The patch of immunity protein Imm1 from Actinosynnema that this binder covers is mixed: exposed strands carrying acidic and basic side chains, an aromatic-rich loop on one side, and a stretch with two neighbouring cysteines and small residues on the other. The binder is a 93-residue helical minibinder. Every structure here is modelled and every verdict on binding comes from a computed interface score, so nothing is measured and real binding remains unknown.

Target sequence: MVTRLRISHQRGKPILAASVAELDAAIDLISGDSARQECPSMVEITIEEDPYGHAYIDAGIGVEQGFVHLNGPDTYRTTVGDPNAAGTVLYDCCGNGEDVPAREEVPLATVHAVLAAFLAHDGLIPDDHPDLHLSPTG

Starting binder sequence: MSREEFDEIVDEVIEEVGIDDNFDADSPVGQRFYYVLARRMVENLGASPELIGKGALLLRDYLKKYHIKNPKLLVSLLQYVGRKVYREIKAMA

In the starting model, binder helix 1 sets R3 and E4 near the target's R6. The loop Y66–K69 runs along the target's C93–D99. Helix 4 crosses the middle, where binder R83 and R87 pair with target E44, K84 pairs with D58, and Y80 hydrogen-bonds to D58. This design is the first incumbent.

### Trial 1: K69Y, N70L, K90Y

Binder K69 makes a backbone hydrogen bond to target N96, and N70 grazes R11, G95 and N96. K90, late in helix 4, hydrogen-bonds to the backbone of target Y52 and rests on its ring. The triple mutant should, by prediction, bind the target far less avidly than the incumbent, which stays. The model finds no dependable placement for the new side chains, so the contacts cannot say which mutation does the harm.

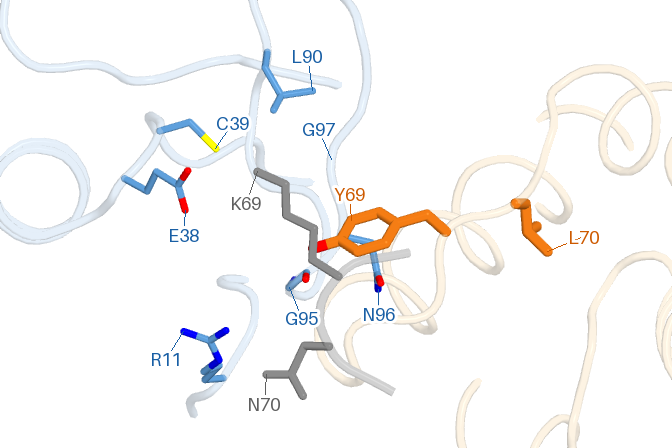
K69Y and N70L laid onto the earlier design's pose, with old side chains gray, new ones orange and target residues, including R11, G95 and N96, blue. Dashes in these pictures mark polar contacts in a single prediction; the discussion ignores those that don't recur across predictions.

### Trial 2: R3H

Binder R3 hydrogen-bonds to target S8 but sits close to R6, another positive charge. Probably, R3H leaves the binder binding the target more tightly, and it becomes the incumbent. H3 now lies against target R6 and P51 and hydrogen-bonds to T46, while binder M1 settles on Y52. The likely reason is relief of charge repulsion, since histidine is mostly neutral.

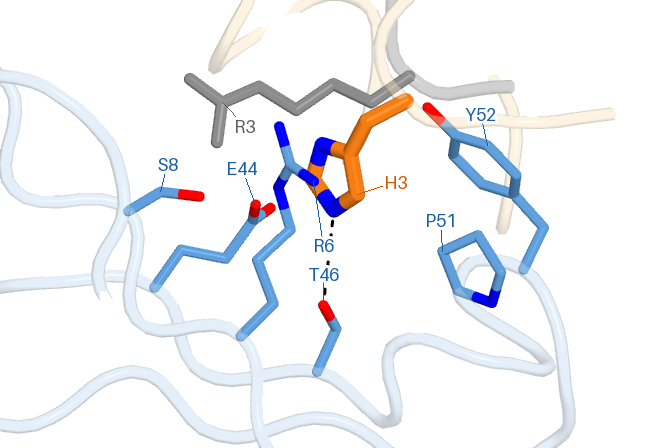
R3H near target residues R6, S8, E44, T46, P51 and Y52.

### Trial 3: E4D, I68H, Q79E

Binder E4 forms a salt bridge with target R6, I68 in the loop only brushes N96, and Q79 on helix 4 has no steady partner. Swap in all three and the binder is predicted to end up a stronger binder; all three are carried forward. D4 keeps the salt bridge, H68 lightly touches G95 and N96, and E79 still has no steady partner. These contacts barely change, so they don't explain the gain.

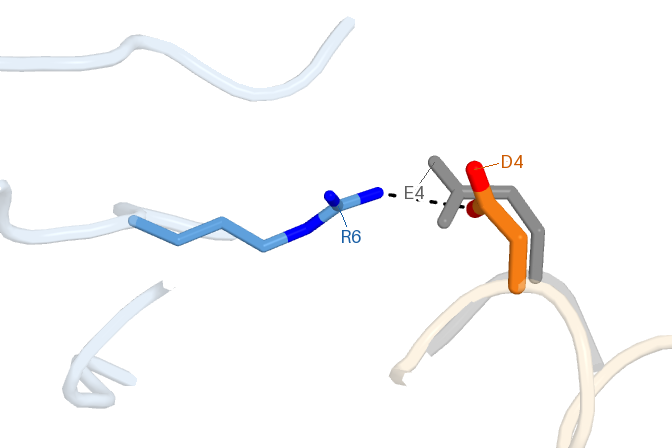
E4D beside target R6.

### Trial 4: Y66D, L73M, L77N, K90M

Binder Y66 lies against target C93, N96 and E98 and hydrogen-bonds to E98. L73 and L77, on helix 4, both rest on C94, and K90 hydrogen-bonds to the backbone of Y52. If I had to sum up the predicted effect of this set, it'd be much worse, and the incumbent stays. D66 only skims G95 and N96, and binder N70 loses G95. M73 reaches Q10 as well as C94, N77 keeps C94, and M90 lies on Y52 without the hydrogen bond. Putting a negative charge near target E98 in place of an aromatic ring may contribute, but the mutations aren't separated.

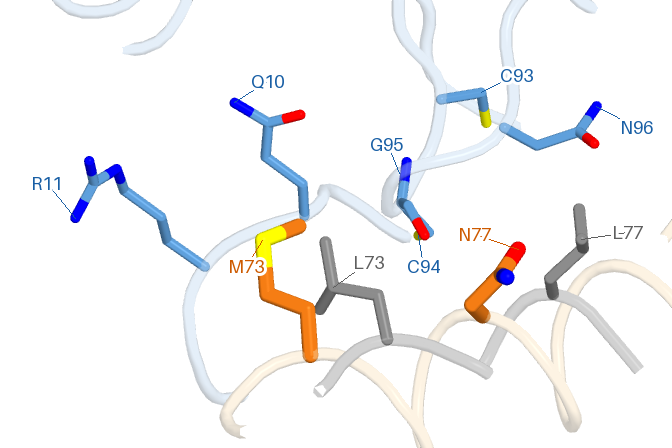
L73M and L77N near target Q10, R11, C93, C94, G95 and N96.

### Trial 5: G30A, L73H, L77V

Binder G30, on helix 2, has no steady target contact; L73 and L77 both rest on target C94. The triple mutant should, by prediction, bind the target less avidly than the incumbent, which stays. A30 remains without a partner. H73 touches C94 and G95, but V77 only grazes C94 and N96, and N70 loses G95. H3 gains a hydrogen bond to S8. Valine's smaller side chain may give up useful contact, though the trial can't isolate it.

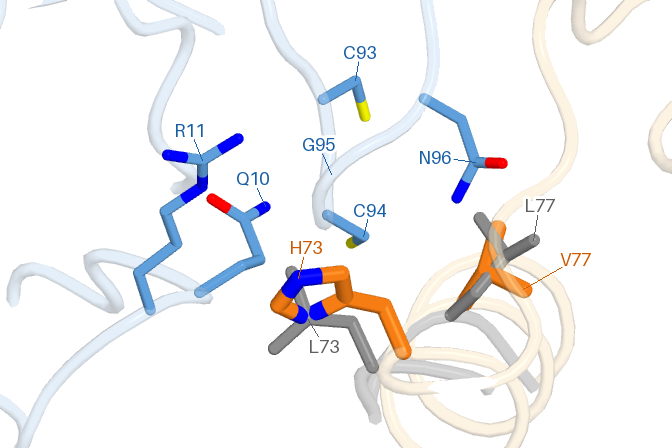
L73H and L77V near target Q10, R11, C93, C94, G95 and N96.

### Trial 6: H3Q, I9L, H67E, L73F

Binder H3 lies against target R6 and P51, I9 has no steady target contact, H67 rests on G97 and hydrogen-bonds to D99, and L73 sits on C94. Probably, this set leaves the binder binding the target about as tightly, so the incumbent stays. Q3 keeps its neighbours and adds hydrogen bonds to S8 and T46, and F73 spreads over Q10, R11, C94 and G95. L9 remains without a partner, E67 loses its contacts, D4 comes near the like-charged E48, and M1 leaves Y52. Gains and losses plausibly cancel.

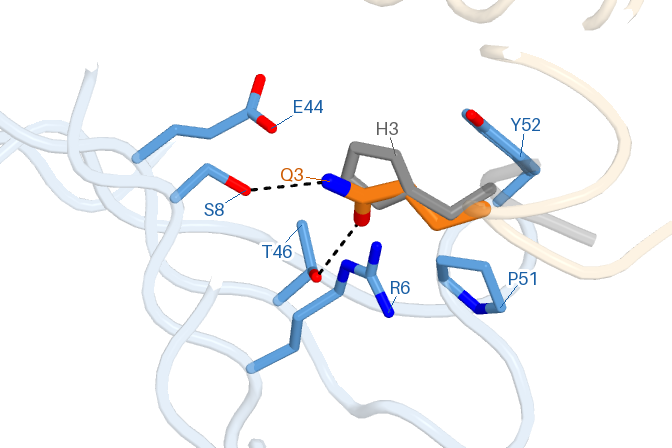
H3Q near target R6, S8, E44, T46, P51 and Y52.

### Trial 7: L73H

This mutation stands alone, replacing the binder leucine that rests on target C94. Swap it in and the model expects a weaker binder; the incumbent stays. H73 touches C94 and G95, and H3 gains a hydrogen bond to S8, but binder H67, N70 and L77 lose their contacts with G97, G95 and C94 respectively. The more polar histidine is probably a poorer fit beside C94 in this background.

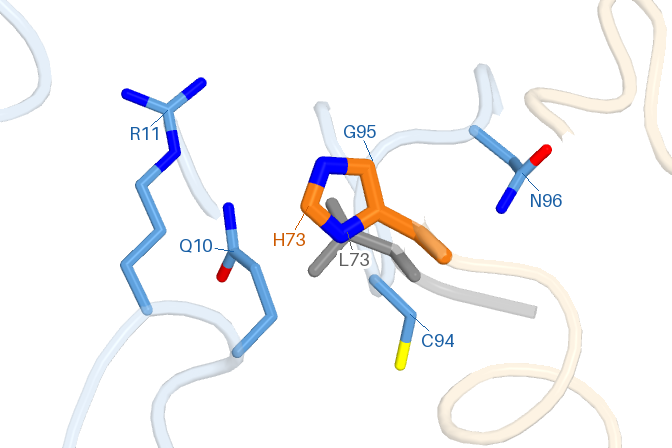
L73H near target Q10, R11, C94, G95 and N96.

### Trial 8: M1F, S2A, K65S

Binder M1 rests on target Y52, S2 brushes P51 and Y52, and K65 skims G97. If I had to sum up the prediction for this set, it'd be much worse, and the incumbent stays. F1 still lies on Y52 and A2 still brushes the same pair; only K65's faint contact disappears. That is too little to explain so large a predicted loss.

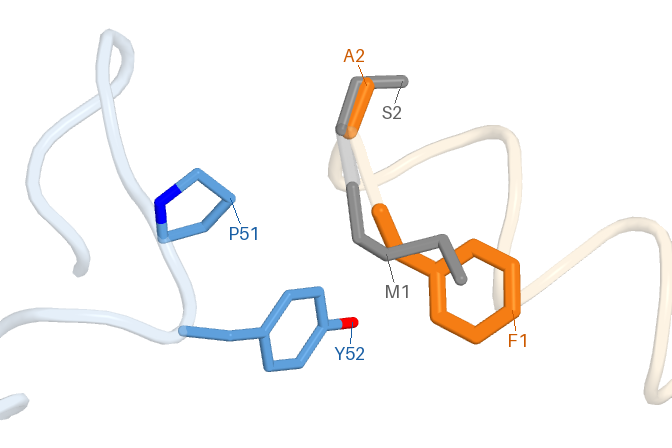
M1F and S2A near target P51 and Y52.

### Trial 9: M1P

Here the first residue changes alone, starting again from M1 resting on target Y52. The M1P mutant should, by prediction, bind the target less avidly than the incumbent, which stays. P1 still touches Y52, and H3 even gains hydrogen bonds to R6 and S8. The listed contacts don't account for the loss.

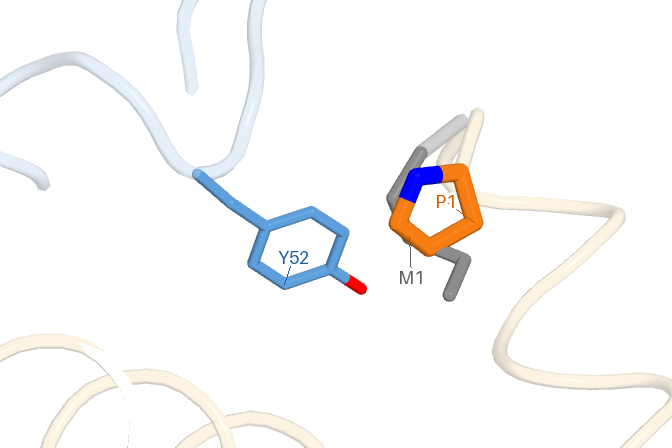
M1P beside target Y52.

### Trial 10: G30A, H67D, L73H, S76E

Binder G30 has no steady target contact, H67 rests on target G97 and hydrogen-bonds to D99, and L73 and S76 both sit on C94. Probably, this set leaves the binder binding the target more tightly, and all four mutations join the incumbent. D67 only grazes N96 and H73 touches C94 and G95, while E76 reaches R11 as well as C94. A negative charge near R11 is a plausible help, though unproven in a set of four. L73H alone is predicted to hurt this same background, so the gain needs something else in the set.

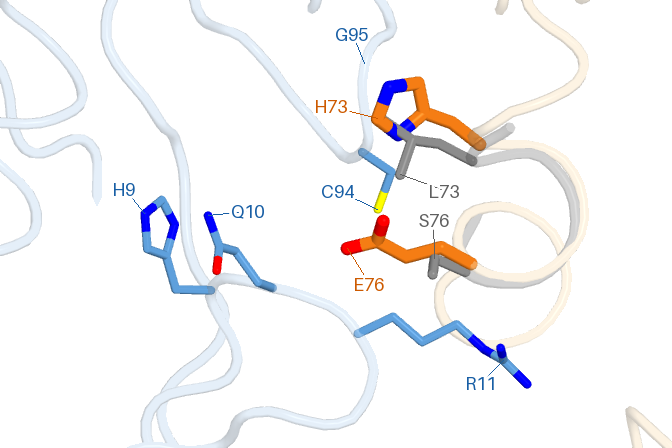
L73H and S76E near target H9, Q10, R11, C94 and G95.

### Trial 11: H3E, E76S, A91Y

Binder H3 lies against target R6 and P51, E76 against R11 and C94, and A91, near the end of helix 4, has no steady contact. Swap in all three and the binder is predicted to end up a weaker binder; the incumbent stays. E3 gains a salt bridge with R6 and a hydrogen bond to T46 but sits near the like-charged E44. Y91 finds G72, P73 and the backbone of H54. S76 only skims C94, and losing the negative charge near R11 may outweigh the new contacts.

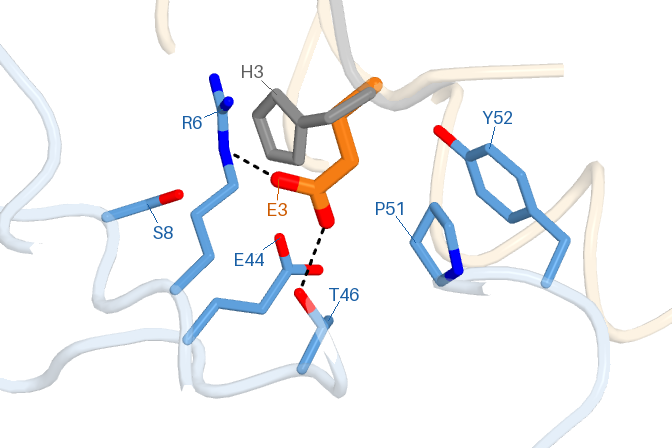
H3E near target R6, S8, E44, T46, P51 and Y52.

### Trial 12: L77V

Binder L77 rests on target C94, and this time it changes alone. If I had to sum up the prediction for L77V, it'd be much worse, and the incumbent stays. V77 merely grazes C94 and N96, although H3 gains a hydrogen bond to S8 and K90 settles on Y52. The smaller side chain probably fills the space by C94 less well in this background.

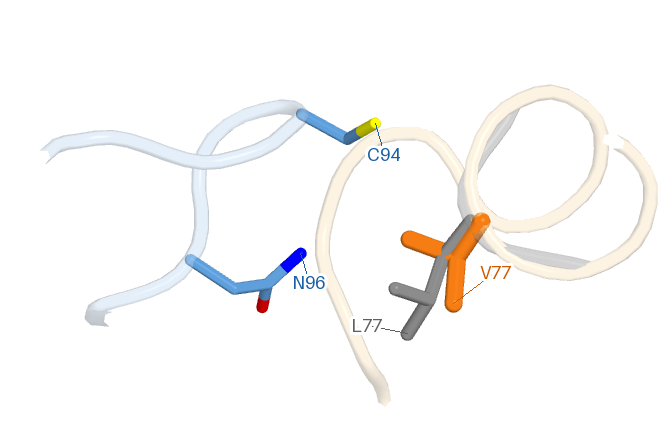
L77V near target C94 and N96.

### Trial 13: R83F

Binder R83, mid-helix 4, forms a salt bridge with target E44 and lies against E44 and Y52. The R83F mutant should, by prediction, bind the target far less avidly than the incumbent, which stays. F83 touches E44, T46, P51 and Y52, and D7 gains a salt bridge with R6. But R87 loses its own salt bridge with E44, and F6 leaves Y52. An uncharged ring can't answer the charge on E44, which probably matters more than the added contact.

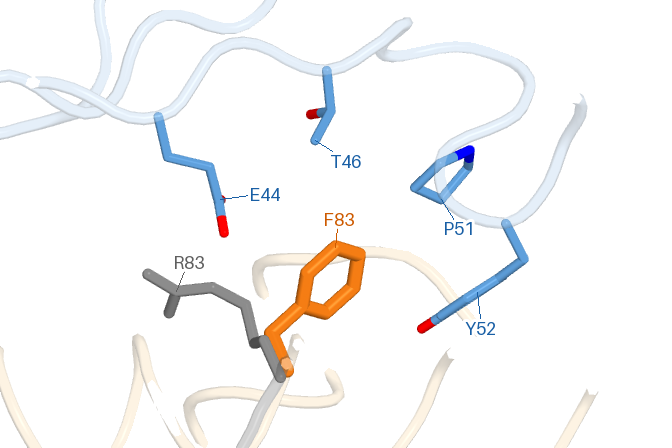
R83F near target E44, T46, P51 and Y52.

### Trial 14: H3K, D67S, N70E, E76D

Binder H3 lies against target R6 and P51, D67 grazes N96, N70 has no steady contact, and E76 rests on R11 and C94. Probably, this set leaves the binder binding the target much less tightly, so the incumbent stays. D76 keeps its neighbours and gains a salt bridge with R11, yet K3 only brushes R6, M1 leaves Y52, and S67 and E70 find no steady partner. Returning a positive charge to R6's side is a likely cost, though not the only candidate.

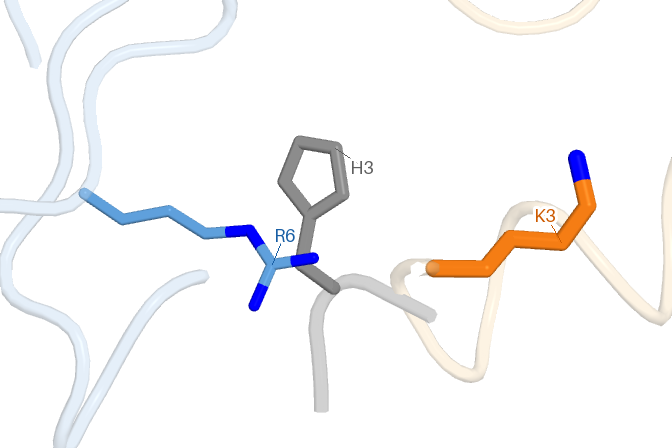
H3K beside target R6, with the old binder laid onto the new pose.

### Trial 15: E76S, E79I, R87A

Binder E76 rests on target R11 and C94, E79 forms a salt bridge with R11, and R87 forms one with E44 while lying against Y52 and Y56. Swap in all three and the model expects a much weaker binder; the incumbent stays. No reliable placement emerges, so new contacts can't be read. Stripping charges that complement R11 and E44 is the likely problem.

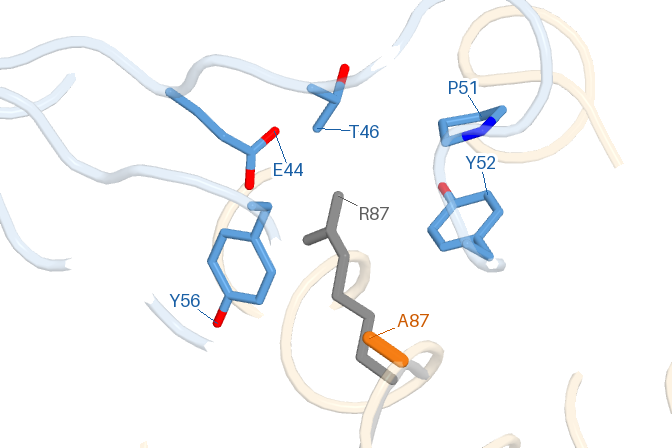
R87A near target E44, T46, P51, Y52 and Y56.

### Trial 16: Y80W

Binder Y80, central in helix 4, hydrogen-bonds to target D58 and lies against C93 and C94. If I had to sum up the prediction for Y80W, it'd be worse, and the incumbent stays. W80 keeps C93 but loses C94 and the hydrogen bond to D58, while H3 gains one to S8. Tryptophan is bulkier and lacks tyrosine's hydroxyl, which probably explains the loss.

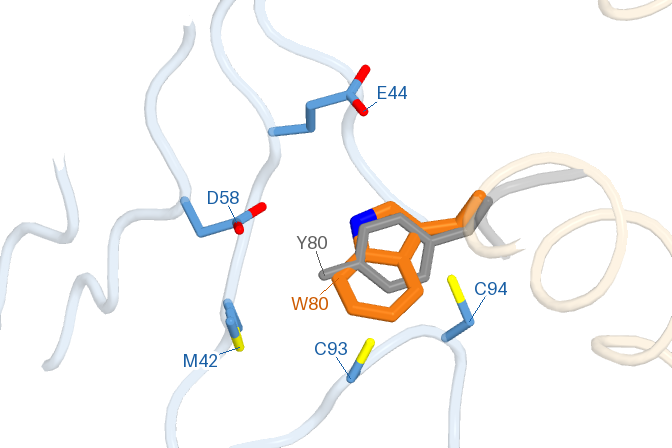
Y80W near target M42, E44, D58, C93 and C94.

### Trial 17: H73A

Binder H73 rests on target C94 and G95. The H73A mutant should, by prediction, bind the target about as avidly as the incumbent, which stays. A73 only skims C94, while K90 settles on Y52. The histidine side chain probably contributes little here.

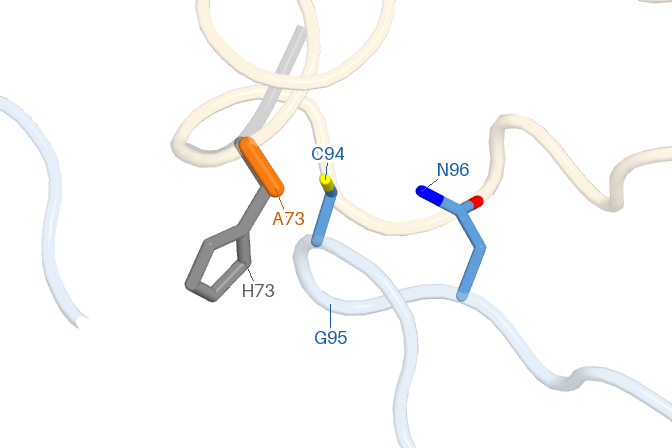
H73A near target C94, G95 and N96.

### Trial 18: D67A, N70D, R87K

Binder D67 grazes target N96, N70 has no steady contact, and R87 pairs with E44 and lies against Y52 and Y56. Probably, this set leaves the binder binding the target much less tightly, so the incumbent stays. K87 keeps the salt bridge and both tyrosines, A67 still grazes N96, and D70 brushes G95 and N96. M1 leaves Y52, but other contacts appear, so the contacts don't explain the size of the drop.

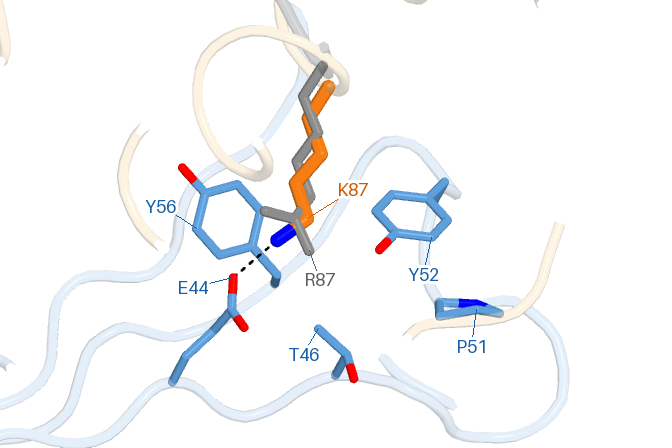
R87K near target E44, T46, P51, Y52 and Y56.

### Trial 19: S2T, K72E, L77V

Binder S2 brushes target P51 and Y52, K72 has no steady target contact, and L77 rests on C94. Swap in all three and the binder is predicted to end up a stronger binder; all three join the incumbent. T2 and E72 behave as their predecessors did, and V77 stays on C94. The loop gains a backbone hydrogen bond from H68 to N96 and one from N70 to the backbone of G95. L77V alone is predicted to be much worse in this same background, so the benefit depends on its companions, and the firmer loop contacts may be part of it.

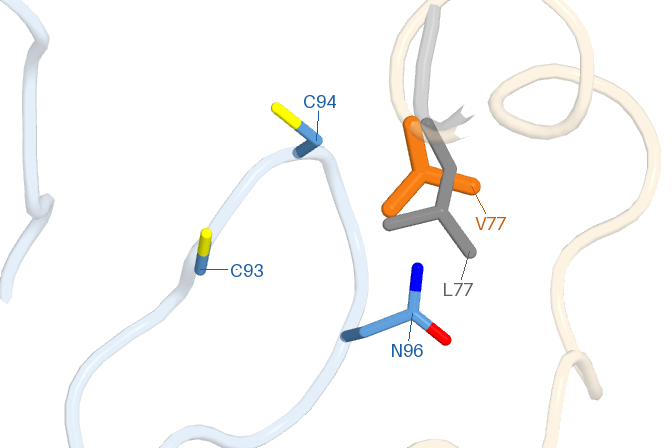
L77V near target C93, C94 and N96.

### The final design

The trial 19 design is the overall best, predicted to bind far better than the starting design.

Final binder sequence: MTHDEFDEIVDEVIEEVGIDDNFDADSPVAQRFYYVLARRMVENLGASPELIGKGALLLRDYLKKYDHKNPEHLVEVLEYVGRKVYREIKAMA

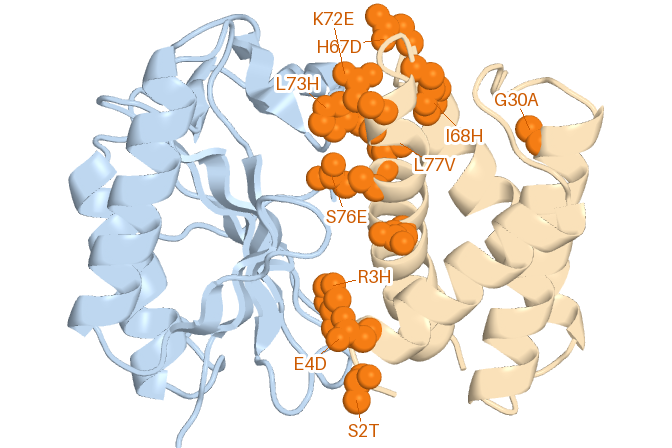
The whole final complex, target pale blue and binder pale orange, with side chains that differ from the start as orange spheres.

### What this target wants from a binder

The predictions favor matching charge along helix 4. Position 83 wants arginine for target E44: phenylalanine, tried alone, is much worse despite touching more neighbours. Arginine also looks best at 87, though alanine and lysine were tried only in sets. Position 80 wants tyrosine, which reaches both D58 and the cysteines. K84, paired with D58, was never varied.

Near target R6, avoid a positive charge at position 3. Histidine beats arginine there on its own, glutamine appears tolerated, and lysine and glutamate appear only in losing sets. An acid at position 4 keeps a salt bridge with R6. Near R11, glutamate at 76 and 79 looks favorable, but neither was isolated.

Beside C94, context rules. At 73, histidine is worse than leucine in one background and no better than alanine in another. At 77, valine fails alone yet succeeds with S2T and K72E, so retest it whenever its surroundings change.

Keep methionine at position 1, since proline alone is worse even while touching Y52. In the loop, Y66 and N70 are best left alone, with the caution that their replacements were always tested in company. Above all, don't judge a mutation by added contacts: several sets gain them and are still predicted to bind less well.